# Minibinder mutations against a type II secretion protein E domain

The target is a bacterial type II secretion system protein E domain-containing protein.

Target sequence: MDIDEFVALSVKHNASDLHLCTGQRPMLRIDGELRGVAEAESVAPAQMATWCEALLTQEQRQQLQQNGQLDLALALAGGIRLRANFFLQNGGLSVALRRIASACPTLAELGTPEIVPAL

Starting binder sequence: SPALEALLDELGGKLREAVRDLRRARSPDERAEFAKHHAIMIGGVLNRIEIQAEKDAEAARAQ

Predicted starting complex, target first:
């Protein structure tokens, strides 16, 4: 399963967090409860490396190695926006992903009667 | 340093989260998996603390 597919699963379940850690199966946090993704295999080092190359520039990869972590915003297909934290632990690479909330609804979207904001 | 203090706060939060998840695990197998997961998450924070502490020590020696 590719990273886009894990993110789609996270959205489907309205998960607050998706954790992809080398050597462990993907984990979701759903309504405050931690759950492993059913039937998923442990994330292989090669798969994590592929994701890292696809998502980060060379400068960002250098930053990750130097600081032990890297925090950034990602935009994925389907208008999905995420906050990603890549981090190193004992030579393993992991990423924690969290959806960024949508902008506040307009007054019209709230269904209020015809009160127009001051012009 | 303020950067190190922020990491210490994060560590405390990660520890509280780990305890809660481990206590709520629904089976011994799930608890073992959660323990491995949280060891990774906490290990990441500890690695960043180590890096930051060395930076702070280097800065202090340069003064």
């Amino acid at each position: 399963m590719d990273i886009d597919e894990f993110v789609a699963l996270s959205v489907k379940h309205n998960a607050s967090d998706l954790h992809l850690c080398t050597g462990q199966r993907p984990m979701l946090r759903i309504d405050g409860e931690l759950r492993g993704v059913a039937e998923a295999e442990s994330v292989a080092p090669a798969q994590m490396a592929t994701w890292c190359e696809a998502l980060l520039t060379q400068e960002q990869r250098q930053q990750l190695q130097q600081n032990g972590q890297l925090d950034l915003a990602l935009a994925l297909a389907g208008g999905i926006r995420l906050r990603a934290n890549f981090f190193l632990q004992n030579g393993g690479l992991s990423v924690a992903l969290r959806r960024i909330a949508s902008a506040c609804p307009t007054l019209a979207e709230l269904g209020t009667p015809e009160i127009v904001p001051a012009l | 340093s303020p950067a190190l203090e922020a990491l210490l706060d994060e560590l405390g939060g990660k520890l509280r989260e780990a305890v809660r998840d481990l206590r709520r695990a629904r089976s011994p197998d799930e608890r073992a998996e959660f323990a491995k997961h949280h060891a990774i998450m906490i290990g990441g924070v500890l690695n960043r603390i180590e890096i930051q502490a060395e930076k702070d020590a280097e800065a202090a020696r340069a003064q």

All structures and outcomes here are model predictions rather than experimental measurements.

## The middle of helix 2

Design 1 introduces p.Met41Gln into binder helix 2, where methionine packs on target His19 and Phe87. This mutation is expected to strengthen the complex, and it becomes the current lead. Gln41 only grazes target His19, Cys21 and Phe87, while binder His37 loses its hydrogen bonds and its packing on target Met27. The contacts do not explain the gain.

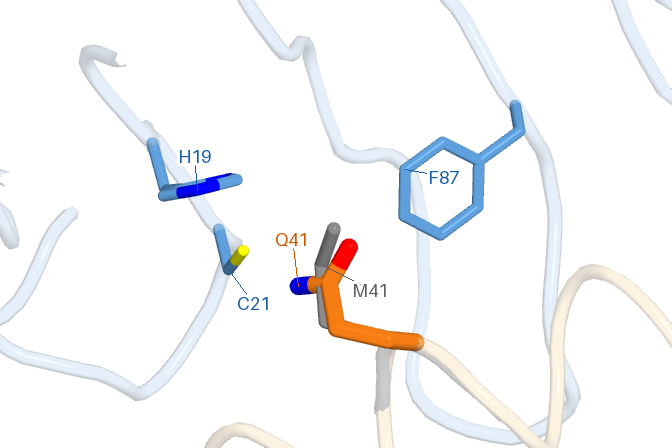
Close-up of p.Met41Gln with target His19, Cys21 and Phe87 (old side chain gray, new orange, target blue). These views use one predicted model apiece and draw its polar contacts as dashes; the description keeps to bonds found in a majority of the models.

Design 2 makes p.Lys36Arg, replacing a lysine that hydrogen-bonds to the target's Gly23 backbone. For this variant, we'd expect binding on par with the current lead's, so the lead stands. Arg36 merely brushes target Gln24, suggesting that the original bond is dispensable.

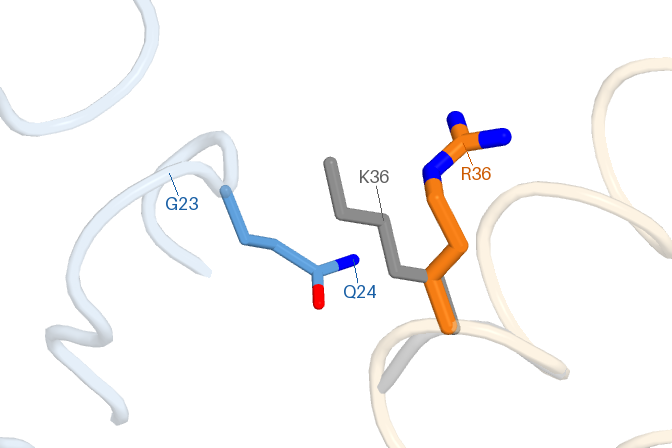
p.Lys36Arg beside target Gly23 and Gln24.

Design 3 combines p.Phe34Leu and p.Asn47Asp. Phe34 packs on target Met27 and Leu34, and Asn47 hydrogen-bonds to the target's Leu88 backbone. When both are introduced, predicted binding is weakened. The new leucine misses target Met27, and Asp47, lacking an amide donor, loses the backbone bond. Either loss could be responsible.

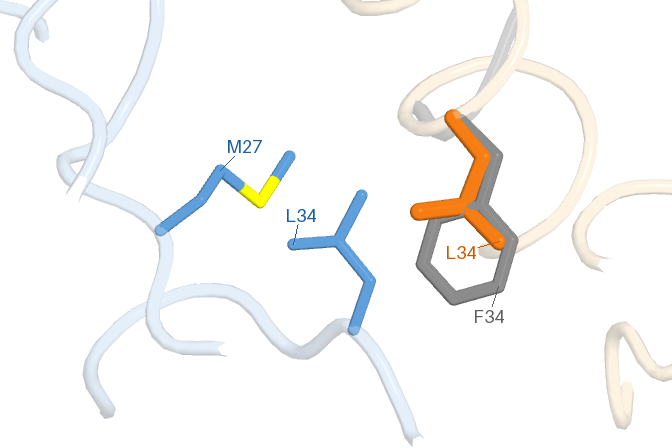
p.Phe34Leu beside target Met27 and Leu34.

Design 4 carries p.Ile40Gly, removing a side chain that rests on target Cys21, Gln24, Phe87 and Gln89. The mutation is expected to weaken the complex. Gly40 has only glancing contact with target Phe87 and Gln89, and binder Asn47 loses its backbone bond. Glycine probably leaves this patch unfilled and may also loosen the helix.

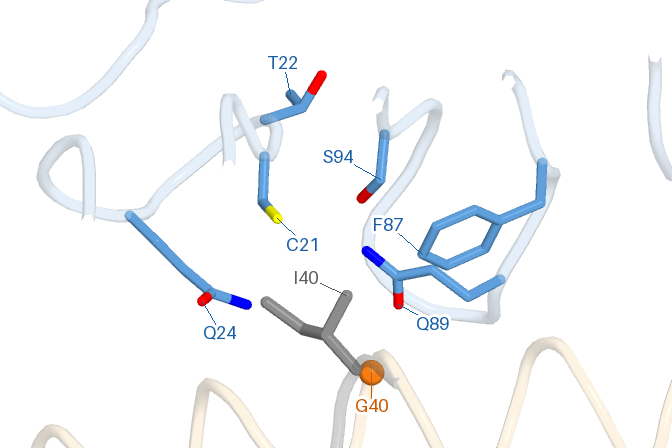
p.Ile40Gly with target Cys21, Gln24, Phe87 and Gln89.

## Helix 2 and its flanking contacts

Design 5 tests p.Arg24Lys in helix 1, where arginine forms a salt bridge with target Glu33. We'd expect binding to match the current lead's, and the mutation is not kept. Lys24 finds no lasting partner, so the bridge seems to contribute little.

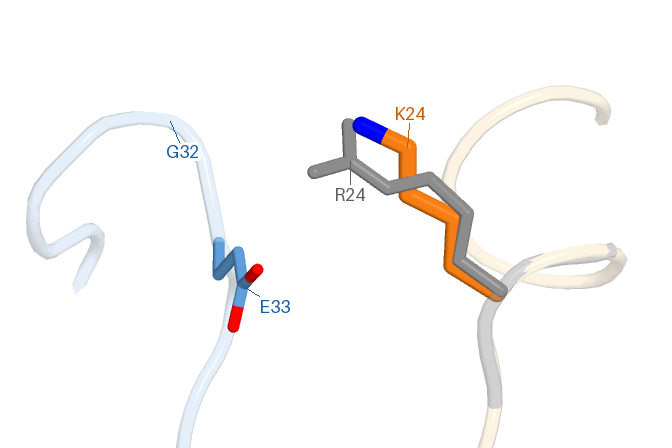
p.Arg24Lys near target Gly32 and Glu33.

Design 6 joins p.Glu33Gln, p.Phe34Tyr and p.Gln41Arg. Binder Glu33 pairs with target Arg25, packs on it and Met27, and makes a backbone hydrogen bond with Gln24. Phe34 covers target Met27 and Leu34, while Gln41 skims the His19 patch. With these mutations, predicted binding is greatly weakened. The binder cannot be placed reliably, so lost charge pairing and crowding are only possible explanations.

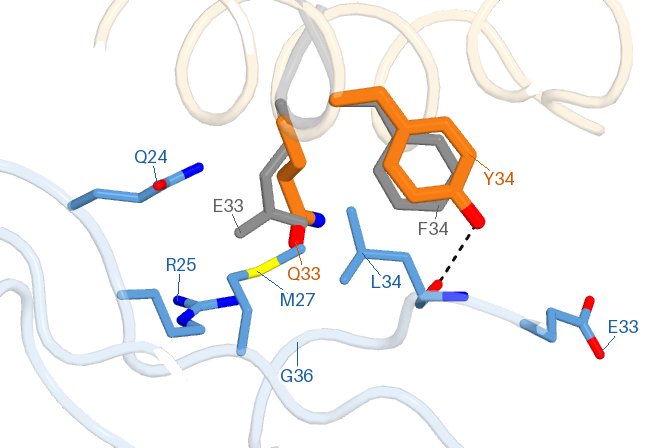
p.Glu33Gln and p.Phe34Tyr with target Gln24, Arg25, Met27 and Leu34.

Design 7 pairs p.Lys36His with p.Asn47Gln, replacing the residues bonded to the backbones of target Gly23 and Leu88, respectively. The pair is expected to weaken the complex. His36 packs on target Gln24, while Gln47 only brushes target Leu88 and Gln89. Since design 2 tolerates losing the Gly23 bond, the longer amide at 47 is the likelier cause, though it is not isolated.

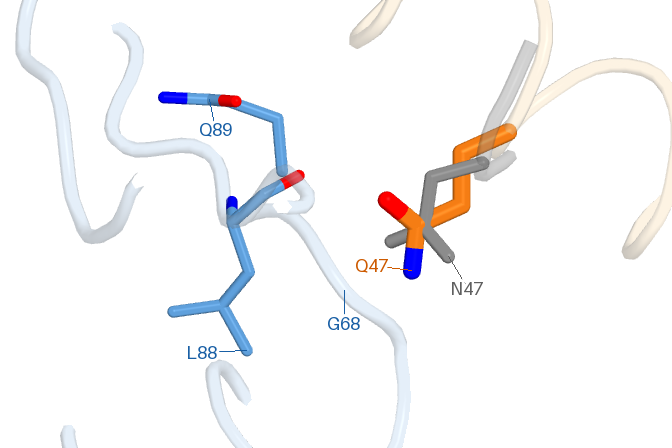
p.Asn47Gln near target Gly68, Leu88 and Gln89.

Design 8 makes p.Ile40Leu at the residue lying against target Cys21, Gln24, Phe87 and Gln89. For this variant, we'd expect weaker binding than the current lead's. Of those partners, Leu40 keeps only Gln89. The two side chains are isomers, so shape probably matters here, with isoleucine's branch near the backbone fitting better.

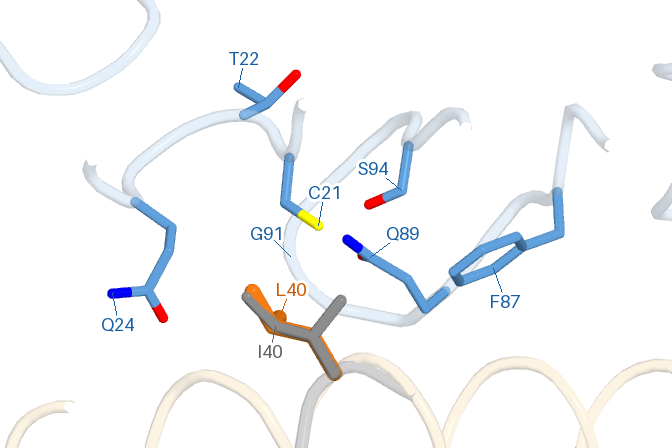
p.Ile40Leu with target Cys21, Gln24, Phe87 and Gln89.

Design 9 combines p.Lys36Arg, p.His37Phe and p.Ile40Thr. Lys36 bonds to the target's Gly23 backbone, His37 packs on target His19 and Leu34, and Ile40 occupies the patch just described. When these are introduced, predicted binding improves, and all three enter the current lead.

Phe37 spans target His19, Cys21, Met27 and Leu34, a largely nonpolar surface suited to its ring. Thr40, branched like isoleucine, still packs on target Cys21, Phe87 and Gln89 and adds a hydrogen bond to Gln24. Arg36 makes a backbone hydrogen bond with that same glutamine. As p.Lys36Arg alone is neutral, the gain probably involves 37, 40 or both.

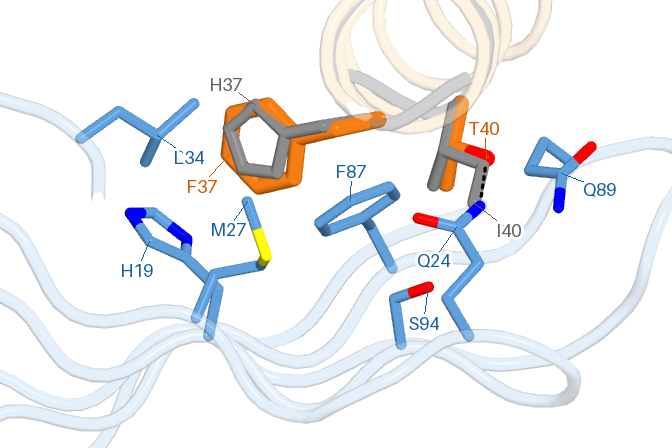
p.Ile40Thr and p.His37Phe with target His19, Gln24, Met27, Leu34, Phe87 and Gln89.

## The length of helix 2 and the preceding loop

Design 10 carries p.Glu30Gln and p.Lys55Arg. Glu30 has no persistent target contact, and Lys55 hydrogen-bonds to target Asn67. The pair is expected to leave the complex about as strong, so neither is adopted here. Gln30 remains unengaged, while Arg55 bonds to both target Asn67 and the Gln66 backbone. Binder Arg26 loses contact with target Arg35. The extra bond brings no evident net benefit.

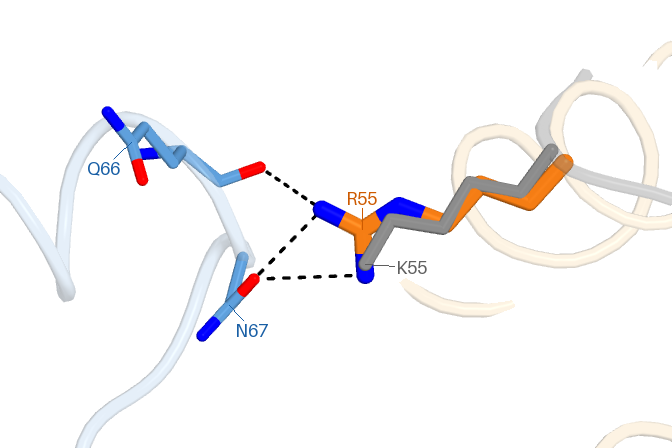
p.Lys55Arg beside target Gln66 and Asn67.

Design 11 introduces p.Phe34Val, p.Gln41Phe and p.Gly44Ala. Phe34 rests on target Met27 and Leu34, whereas Gln41 and Gly44 lie lightly against the area around target Phe87. We'd expect much weaker binding than the current lead's. Phe41 packs on target His19, Phe87 and Ala96, and Ala44 on Phe87. However, Val34 misses target Met27, and binder Asn47 loses its backbone bond. The added bulk may shift the helix, but the mutations' effects cannot be separated.

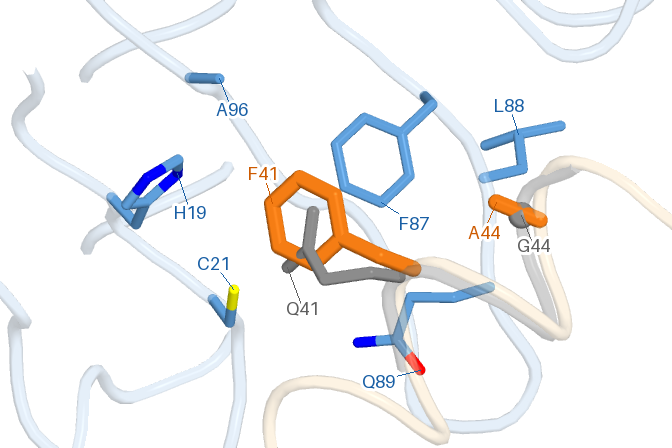
p.Gln41Phe and p.Gly44Ala with target His19, Phe87, Leu88 and Ala96.

Design 12 pairs p.Arg26Lys with p.Lys55Arg. Arg26, in the binder's loop, packs on target Arg35 despite their like charges, and Lys55 bonds to target Asn67. With both introduced, predicted binding is essentially unchanged, and the current lead stays. Lys26 disengages, Arg55 again adds the bond to target Gln66, and binder Glu17 loses its bridge to target Arg29. Gains and losses may cancel.

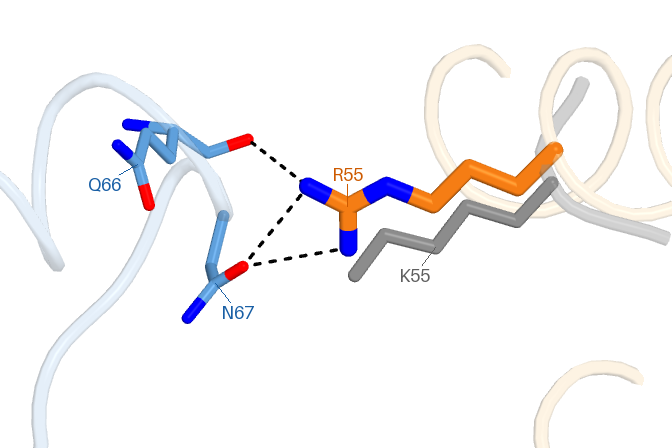
p.Lys55Arg with target Gln66 and Asn67.

Design 13 combines p.Glu33Phe and p.Phe34Leu. Binder Glu33 pairs with target Arg25, both residues pack on target Met27, and Phe34 also meets target Leu34. The mutations are expected to weaken the complex severely. No dependable binding arrangement emerges. As in design 6, the acid and its neighboring phenylalanine change together, suggesting that at least one helps anchor the helix.

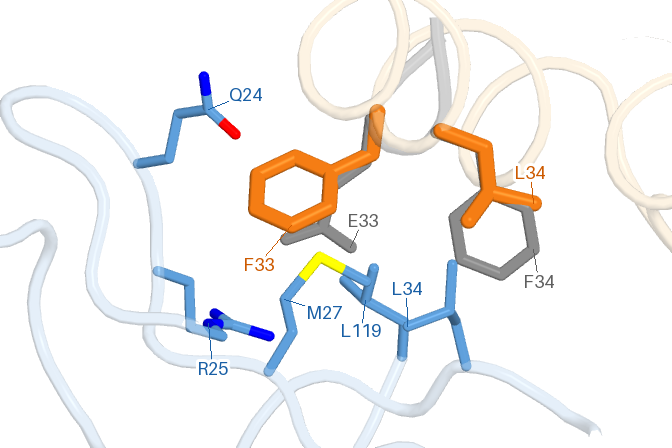
p.Glu33Phe and p.Phe34Leu with target Arg25, Met27 and Leu34.

## Helix 1 and the helix 2 contacts

Design 14 makes p.Asp21Glu, p.Phe34Val and p.Thr40Phe. Asp21 bridges to target Arg29 and, like Phe34, packs on target Leu34. Phe34 also covers target Met27, and Thr40 bonds to target Gln24 amid its packing contacts. For this variant, we'd expect weaker binding than the current lead's. Glu21 retains only the salt bridge, and Val34 disengages. Phe40 reaches onward to target Gly92, Leu93 and Ser94 but lacks the hydrogen bond. Broader packing there apparently cannot offset these losses.

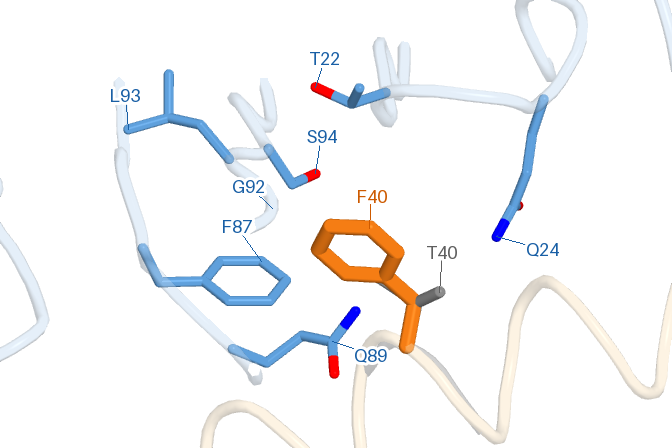
p.Thr40Phe with target Gln24, Phe87, Gln89, Gly92, Leu93 and Ser94.

Design 15 carries p.Arg20Tyr and p.Asp21Leu. Arg20 sits near the like-charged target Arg29, while Asp21 pairs with that arginine and touches target Leu34. When both are introduced, predicted binding weakens. Tyr20 grazes target Glu33, and Leu21 keeps the packing without the salt bridge. Losing that attraction may outweigh any relief from repulsion.

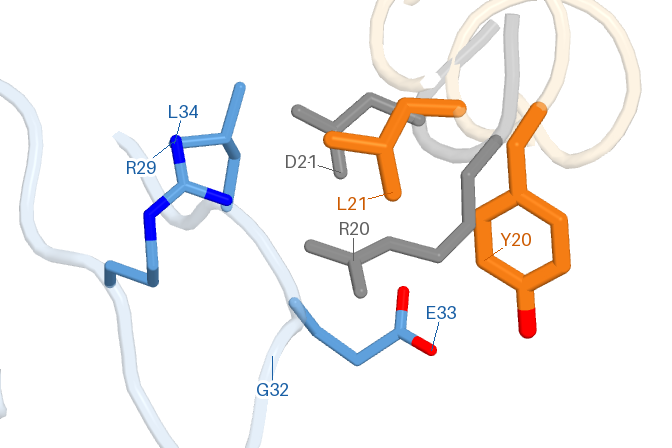
p.Asp21Leu and p.Arg20Tyr near target Arg29, Glu33 and Leu34.

Design 16 joins p.Arg36Asn, p.Arg48Asn and p.Lys55Leu. Arg36 makes a backbone bond with target Gln24, Arg48 packs on target Gly68 and Gln69, and Lys55 bonds to target Asn67. The set is expected to weaken the complex. Asn36 stays engaged with target Gln24, but Asn48 keeps only Gln69, and Leu55 has no stable partner. Reach and hydrogen bonding at this end of the helix plausibly matter, although no mutation is isolated.

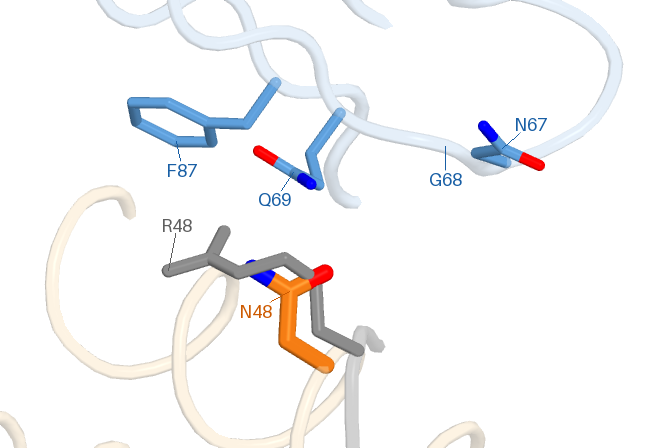
p.Arg48Asn with target Asn67, Gly68 and Gln69.

Design 17 pairs p.Val19Arg in helix 1 with p.Lys55Arg. Val19 makes no sustained target contact, and Lys55 bonds to target Asn67. We'd expect stronger binding than the current lead's, and both mutations are kept. Arg55 again bonds to target Asn67 and the Gln66 backbone, while Arg19 remains unengaged. Because Arg55 brings no net gain in designs 10 and 12, its bonds do not readily explain this result. Arg19 might act indirectly, perhaps by favoring the helix.

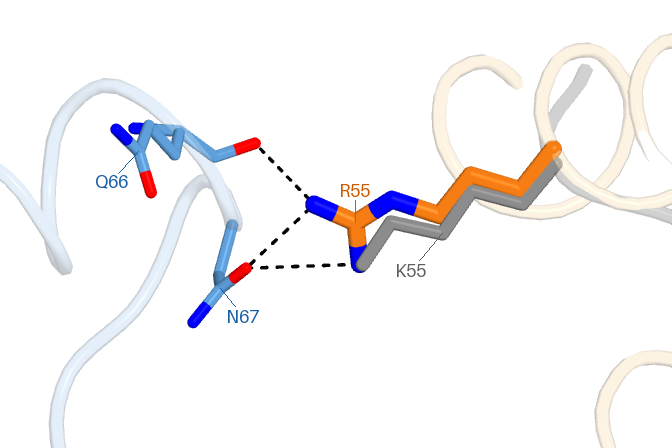
p.Lys55Arg next to target Gln66 and Asn67.

## The overall interface

Design 17 is the best overall, with a confidently modelled interface and much stronger predicted binding than the start. It carries p.Val19Arg, p.Lys36Arg, p.His37Phe, p.Ile40Thr, p.Met41Gln and p.Lys55Arg.

Final binder sequence: SPALEALLDELGGKLREARRDLRRARSPDERAEFARFHATQIGGVLNRIEIQAERDAEAARAQ

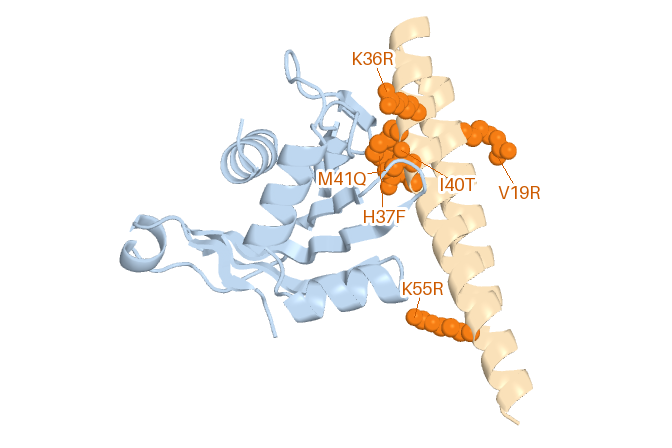
The whole final complex, with the target pale blue, the binder pale orange and side chains that differ from the start as orange spheres.

The predictions favor a helix 2 with phenylalanines at 34 and 37 over the target's Met27 and Leu34 surface, and a compact, β-branched residue at 40, ideally able to bond to target Gln24. Glutamine is preferred to methionine at 41, for reasons the contacts leave unclear.

Around this core, the favored designs keep acids at binder 21 and 33 facing target Arg29 and Arg25, respectively, and asparagine at 47 for the target's Leu88 backbone. Long, basic side chains at 48 and 55 reach target residues Gln66 to Gln69. Much of this evidence comes from combined mutations. Binder positions 24 and 36 tolerate exchange between lysine and arginine.

The predictions argue against glycine or leucine at 40 and, less conclusively, against replacing Phe34 or Asn47, removing either acid, or putting arginine or phenylalanine at 41.